The binder covers a surface made of beta strands, a neighbouring helix with the loop that follows it, and the N-terminal segment of its target, an RNA-binding S4 domain-containing protein from a Candidatus Aminicenantes bacterium.

Target sequence: MITSHIPLIDFLVNQNIFPSRAEAKRTIRQGGIYLDGERIKDIAFIIDFKEKSEFILKIGKKKFYKILKHK

The binder is an antibody Fv, and it starts as: VH: QVQLVQSGAEVKKPGSSVKVSCKASGGTLSNSIIGWVRQAPGQGLEWVGSVNVVIGIPNYARKFQGRVTITADKSSNIAYMELTSLRFEDTAVYYCARKKITKNGDFLTINLNDRFVWGQGTTVTVSS VL: QSALTQPPSASGSPGQSVTISCTGTYNIVKYGFVVSWYQQHAGKVPKLMIFEDDKRLSGVPDRFSGSKSGNTASLTVSGLQAEDEADYYCSSWDIGANGLVFGGGTKLTVL

Residues are numbered sequentially along VH, VL and the target, without an antibody numbering scheme. All structures and outcomes here are computed estimates of the interface and its quality, untested by experiment.

In the starting model, CDR-H3 lies along the target strand from Phe64 to Leu68, pairing with it through backbone hydrogen bonds. CDR-H2 gathers around target Asn16, while CDR-L1 and CDR-L3 meet the N-terminal segment and the helix. This design begins as the current lead. Each variant is built on, and compared with, the current lead.

VH N52L + N59Q changes two CDR-H2 asparagines: Asn52 rests against target Asn16, and Asn59 grazes target Val13, Asn14 and Asn16. The variant ranks far lower and is dropped. The prediction cannot place the binder reliably, so there are no new contacts to interpret, and neither substitution can be blamed alone.

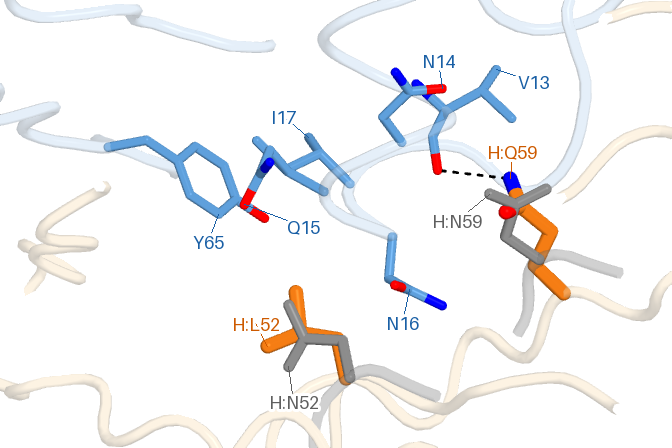
VH N52L + N59Q is shown near target Val13, Asn14 and Asn16, with old side chains in gray, new ones in orange and target residues in blue. Only one of the repeated predictions is pictured each time, with dashes for its possible hydrogen bonds; the description keeps to bonds found in a majority of the models.

In VL Y31G + I95V, CDR-L1 loses the ring of Tyr31, which leans on target Pro7, and CDR-L3 has Ile95, beside target Asp10, trimmed by a carbon. The modelled interface deteriorates, so the starting design stays. Gly31 only brushes target His5, Ile6 and Asp10, while Val95 meets target Arg21. Aromatic rings sit well against proline, making that loss a plausible cost, though the two substitutions are not separated.

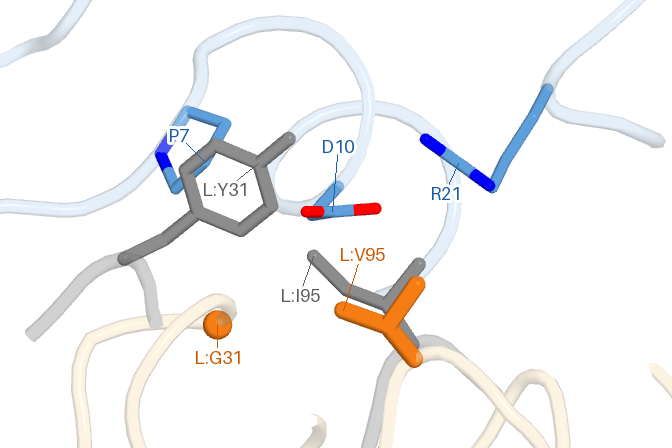
VL Y31G + I95V appears with target Pro7, Asp10 and Arg21, the old binder laid onto the new pose.

VH F107M replaces a CDR-H3 ring that lies against target Ile56 and Phe64. It comes out ahead in the prediction and becomes the current lead. Met107 keeps both partners and also reaches target Tyr65 and Lys66, probably because a flexible hydrophobic chain follows the strand surface more closely than a rigid ring. Elsewhere, VL Val29 picks up target Ile2, and VL Ile95 picks up target Ile6.

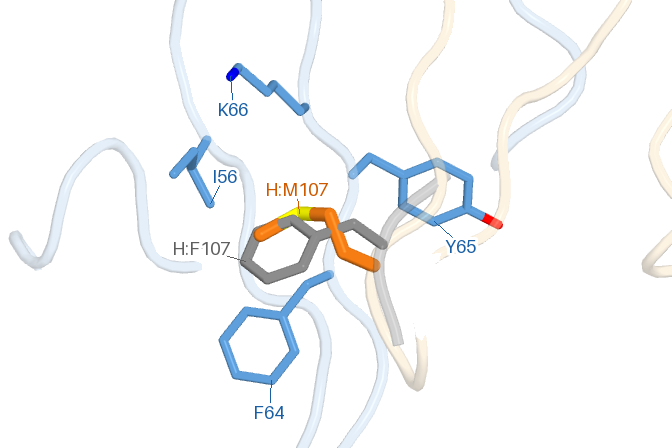
VH F107M is drawn with target Ile56, Phe64, Tyr65 and Lys66.

VL K30H puts an imidazole in place of a CDR-L1 lysine that only skims target His5. The substitution is expected to hurt and is not kept. His30 stays just as marginal, and the hydrogen bond from VH Asn113 moves from the backbone of target Lys69 to that of His70. These contacts do not explain the result.

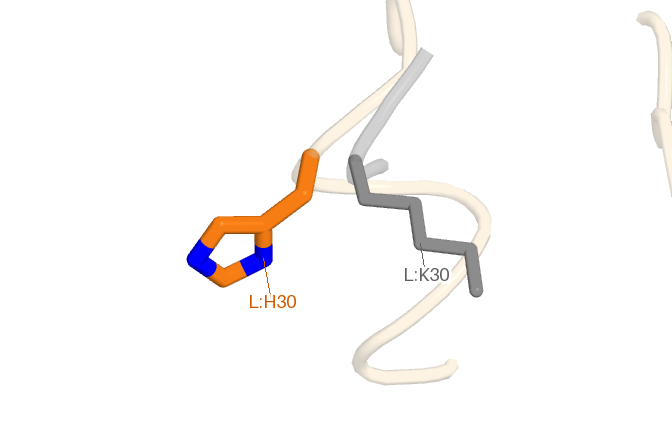
VL K30H is shown with the old binder laid onto the new pose and no target residue near enough to draw.

VL K30N + I95Q gives amide side chains to that same lysine and to Ile95, which now contacts target Ile6. This variant ranks lower than the current lead. Asn30 has no consistent partner, and Gln95 makes only glancing contact with target Asp10 and Arg21, although VH Ile57 gains target Ile17. Giving up a hydrophobic pairing of isoleucines may be the cost, but position 30 could contribute too.

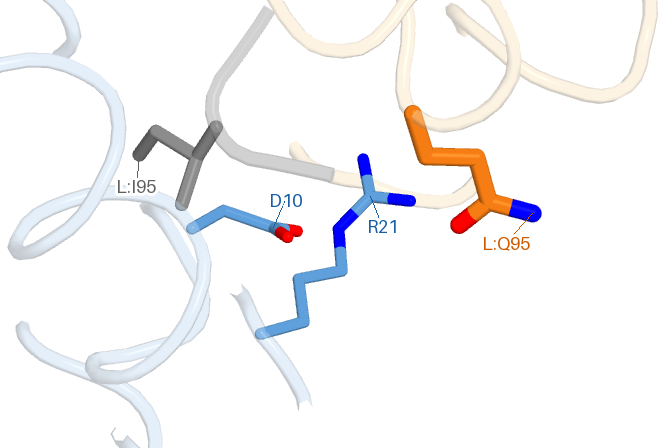
VL I95Q appears beside target Asp10 and Arg21, with the old binder superimposed on the new pose.

VH P58Q + I110R alters Pro58, a CDR-H2 residue at the fringe of target Asn16, and Ile110 in the middle of the paired CDR-H3 strand. Ile110 nestles against target Tyr65 and Ile67 while its backbone bonds to target Lys66 and Leu68. The variant falls far behind in the prediction, and no trustworthy pose emerges. A long, charged arginine would plausibly fit badly among those hydrophobic neighbours, though losing proline's backbone restraint may also matter.

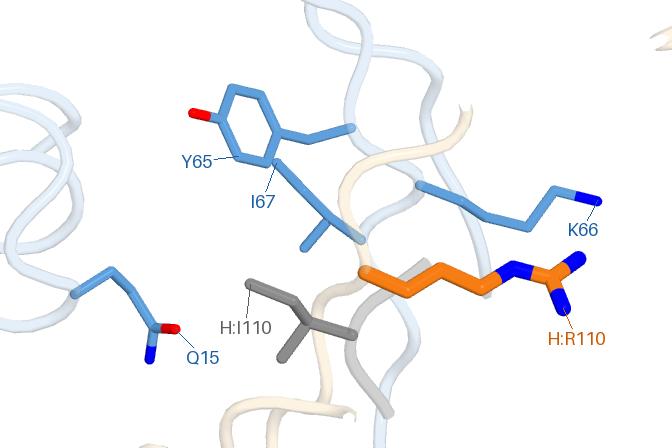
VH I110R is shown with target Gln15, Tyr65, Lys66 and Ile67.

VH L29I + N52L combines a change at CDR-H1 Leu29, which has no regular target contact, with leucine again replacing Asn52 beside target Asn16. The modelled interface improves, and both substitutions join Met107 in the current lead. Ile29 stays out of the interface, and Leu52 still rests on Asn16. Farther away, VH Leu112, VH Phe116 and VL Tyr31 gain target Ile2, Met1 and Thr3, respectively, while VH Ile55, VH Met107 and VL Val29 lose target Ile17, Tyr65 and Ile2. A small resettling toward the target's N-terminus may account for the gain, which cannot be assigned to either substitution. Leu52 is evidently acceptable here, so its earlier poor showing may reflect N59Q or the different background.

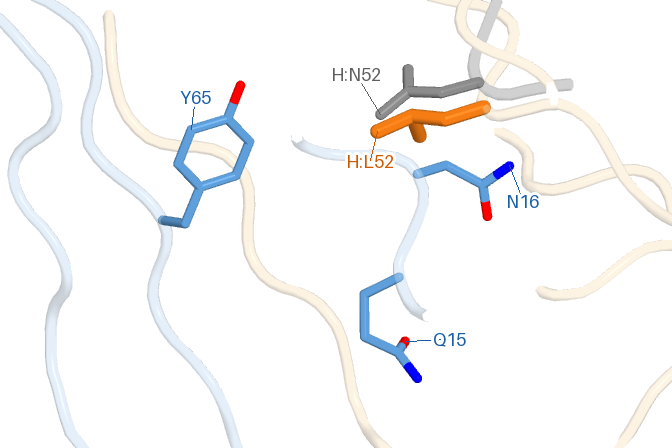
VH N52L is drawn with target Gln15, Asn16 and Tyr65.

VL I95Y introduces a large ring where isoleucine sits against target Ile6 and Asp10. It ranks lower, and Ile95 stays. Tyr95 contacts target Ile6 and Asn14 and forms a backbone hydrogen bond to target Arg21. However, VH Phe116 lets go of target Met1, and VL Tyr31 loses target Thr3 and its backbone bond with target Ser4. The extra bulk seems to win local contacts at the expense of the hold on the N-terminal segment.

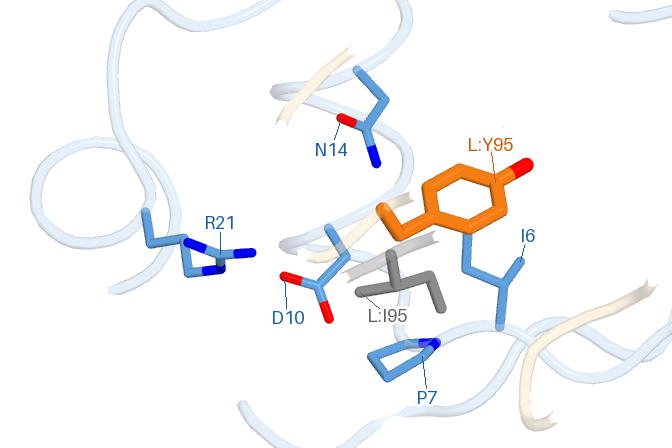
VL I95Y appears among target Ile6, Pro7, Asp10, Asn14 and Arg21.

VH L108I + VL W93Y involves both CDR3 loops. VH Leu108 lies against target Tyr65 and pairs its backbone with target Phe64 and Lys66, while VL Trp93 contacts target Met1, Ile2 and Asn14. Together the substitutions are expected to help, and both are carried forward. Ile108 reproduces the leucine's contacts. Tyr93 keeps Ile2 and Asn14 but trades Met1 for target Thr3 and Ile6. VH Asn59 also gains target Val13, while VH Leu112 and VL Val34 lose target Ile2. The smaller ring may fit better between the N-terminal segment and the helix, but no variant isolates its effect.

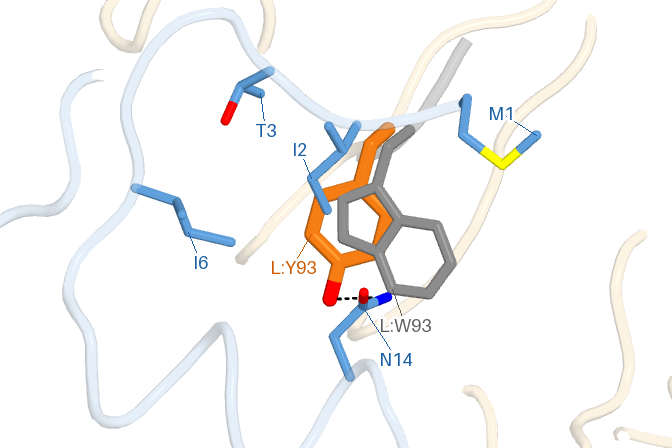
VL W93Y is shown with target Met1, Ile2, Thr3, Ile6 and Asn14.

VH I108L + L112V restores leucine beside target Tyr65 and shortens Leu112, which sits among target Phe11, Gln15, Phe49 and Ile67 and bonds to the backbone of target Leu68. The modelled interface deteriorates sharply. Leu108 now pairs with target Leu68 and Val112 with target Phe64, reversing their order along the strand. VL Tyr31 loses its bonds to target Ser4, and VL Glu52 loses its salt bridge to target Lys69. Since earlier leads paired normally with Leu108, the likelier cause is that valine is too short to fill the hydrophobic pocket.

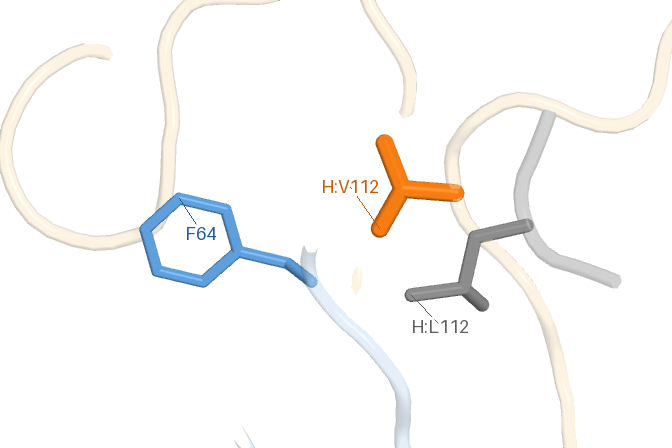
VH L112V is drawn beside target Phe64, with the old binder laid onto the new pose.

VH P58L + VL S36G changes two peripheral residues: VH Pro58 grazes target Asn16, and VL Ser36, in CDR-L1, grazes target Met1. The result ranks far below the current lead. Leu58 lightly meets target Asn16 and Pro19, Gly36 has no lasting contact, and the binder shifts. VH Asn59 leaves target Val13, and VL Tyr31 loses target Thr3 and its backbone pairing with Ser4. Removing a proline and adding a glycine both free the backbone, so either may unsettle loops that position other residues.

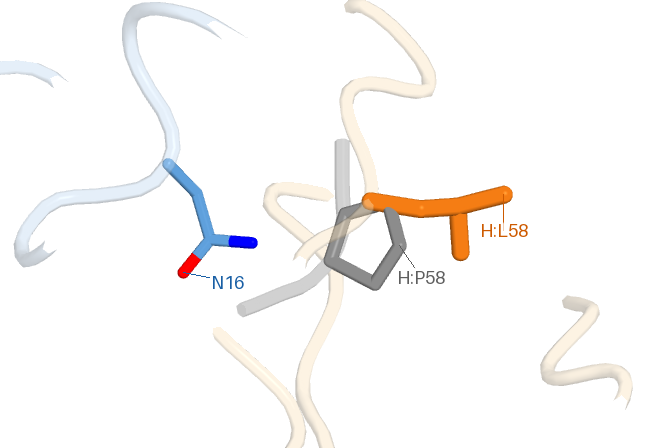
VH P58L appears next to target Asn16.

VH L112I + N113S replaces the pocket leucine with its isomer and shortens Asn113, which contacts target Lys69 and hydrogen-bonds to the backbone of target His70. The ranking is essentially unchanged, so the current lead stands. Ile112 keeps target Phe11, Phe49 and the backbone bond to Leu68, exchanging Gln15 and Ile67 for Ile2 and Lys69. Ser113 preserves the bond to His70. The VL Glu52 salt bridge disappears, but VH Met107 regains target Tyr65 and VL Lys30 adds a backbone bond to target His5. With the central interactions intact, gains and losses appear to cancel.

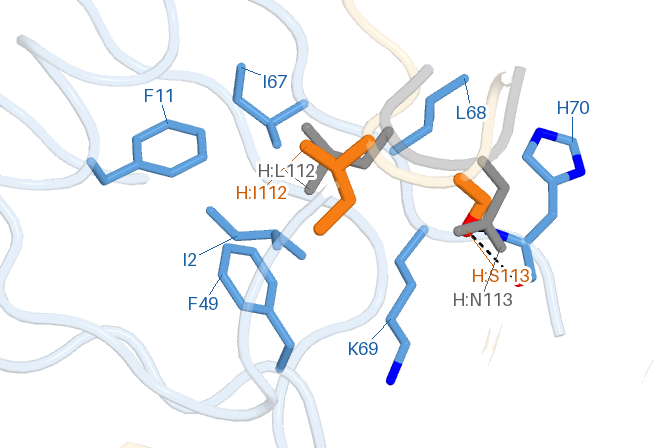
VH L112I + N113S is shown with target Ile2, Phe11, Phe49 and Ile67 through His70.

VL Y31G + L57P removes the tyrosine that by now lies along target Thr3, His5 and Pro7, with backbone bonds to target Ser4 and His5. It also puts proline at CDR-L2 Leu57, which has no steady partner. The variant comes out far behind in the prediction. The binder moves, and the Gly31 backbone bonds to target Lys69 instead. VL Gly32 and Val34 lose target Ser4 and Thr3, respectively. Both variants containing Gly31 fare poorly, suggesting that tyrosine secures CDR-L1 on the N-terminal segment, although each carries a second substitution.

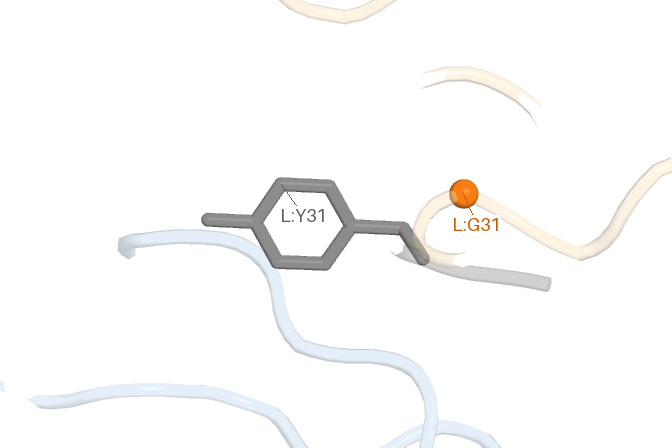
VL Y31G is drawn with the old binder superimposed on the new pose and no target residue close enough to include.

VH I55Y + I108Y places tyrosines at CDR-H2 Ile55, loosely adjacent to target Asn16, Ile17 and Tyr65, and at Ile108, which contacts Tyr65 from the paired strand. The pair is expected to hurt and is set aside. The binder adopts another pose, with Tyr55 on target His70 and Tyr108 paired with target Leu68. The original arrangement may lack room for one or both rings near Tyr65.

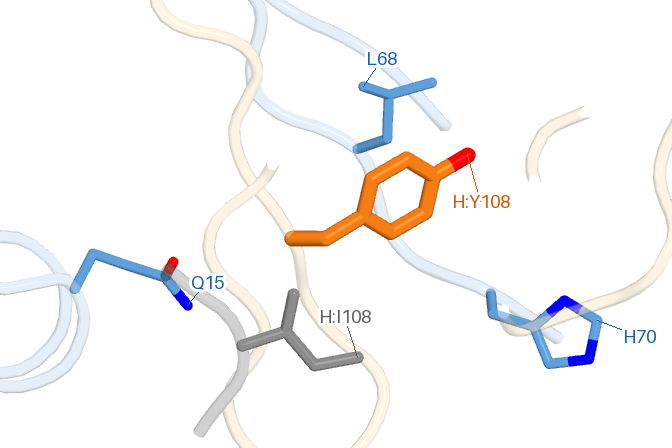
VH I108Y appears with target Gln15, Leu68 and His70, the old binder laid onto the new pose.

VH I57T makes a CDR-H2 residue smaller and more polar. Ile57 covers target Asn16, Phe18 and Pro19, and its backbone hydrogen-bonds to Asn16. The variant ranks lower. Thr57 retains all these partners, and VH Met107 even gains target Tyr65, so the contacts offer no clear explanation. Threonine may simply bury less nonpolar surface against Phe18 and Pro19.

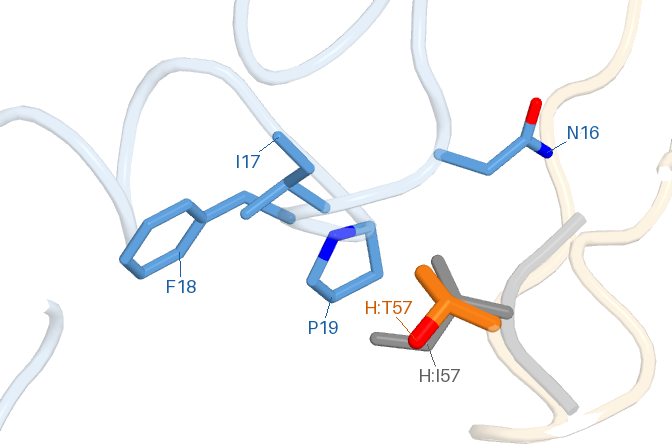
VH I57T is shown against target Asn16, Ile17, Phe18 and Pro19.

VH D106V removes a negative charge from CDR-H3, where Asp106 lies against target Lys62 and pairs its backbone with target Phe64. The modelled interface deteriorates, and aspartate is retained. Val106 ends up at the other end of the strand, touching target Lys69 and bonding to the His70 backbone, while VL Tyr31 loses hydrogen bonds to target Ser4 and His5. An acidic residue near Lys62 may help set the strand alignment, even without a modelled salt bridge.

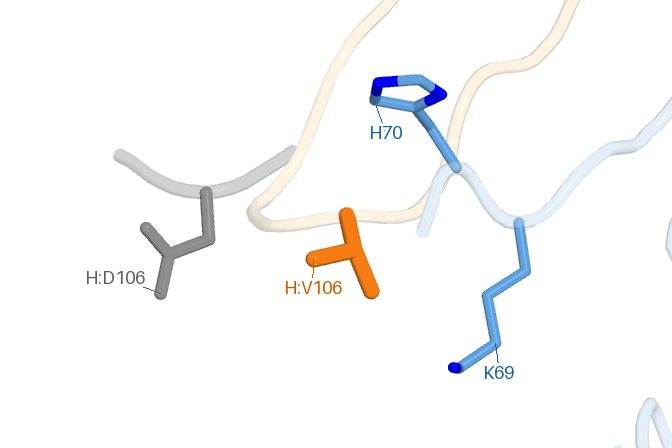
VH D106V is drawn with target Lys69 and His70, the old binder superimposed on the new pose.

The best design overall is therefore the one carrying VH L29I + N52L + F107M + L108I and VL W93Y. It ranks far higher than the start, and its interface is predicted with confidence.

Final sequence: VH: QVQLVQSGAEVKKPGSSVKVSCKASGGTISNSIIGWVRQAPGQGLEWVGSVLVVIGIPNYARKFQGRVTITADKSSNIAYMELTSLRFEDTAVYYCARKKITKNGDMITINLNDRFVWGQGTTVTVSS VL: QSALTQPPSASGSPGQSVTISCTGTYNIVKYGFVVSWYQQHAGKVPKLMIFEDDKRLSGVPDRFSGSKSGNTASLTVSGLQAEDEADYYCSSYDIGANGLVFGGGTKLTVL

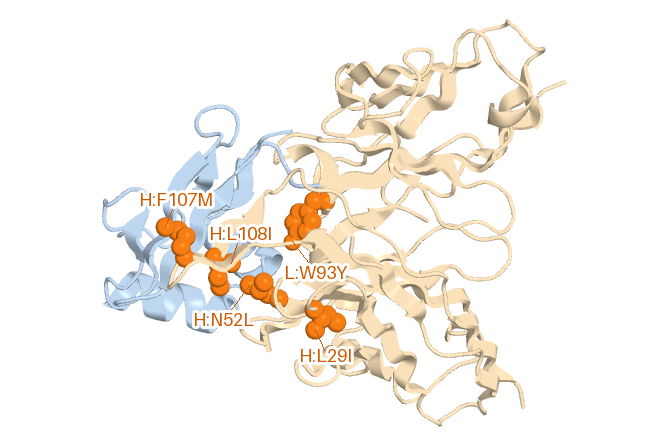
The whole final complex is shown with the target in pale blue, the binder in pale orange and side chains that differ from the start as orange spheres.

For this target, the predictions favor a CDR-H3 that pairs backbone to backbone with target Phe64 through Leu68, carrying side chains suited to that alignment. In VH, that means aspartate at 106, flexible methionine at 107, and aliphatic residues at 108 and 110. Position 112 calls for leucine or isoleucine against target Phe11 and Phe49, followed by a small hydrogen-bonding residue at 113. In CDR-H2, the favored arrangement has Ser50 bonded to target Asn16, Leu52 alongside, hydrophobic Ile57 over target Phe18 and Pro19, and Pro58 left in place. In VL, it has Tyr31 and Tyr93 along the target's N-terminal segment, Ile95 against target Ile6, Glu52 opposite target Lys69, and Lys30 retained.

Single substitutions argue against threonine at VH 57, valine at VH 106, histidine at VL 30 and tyrosine at VL 95. With less certainty, paired substitutions argue against bulk at VH 108, charge at VH 110, a shorter side chain at VH 112, and loops loosened by adding glycine or removing proline. Above all, the predictions favor modest changes in side-chain shape that keep both the strand pairing and the hold on the target's N-terminal segment.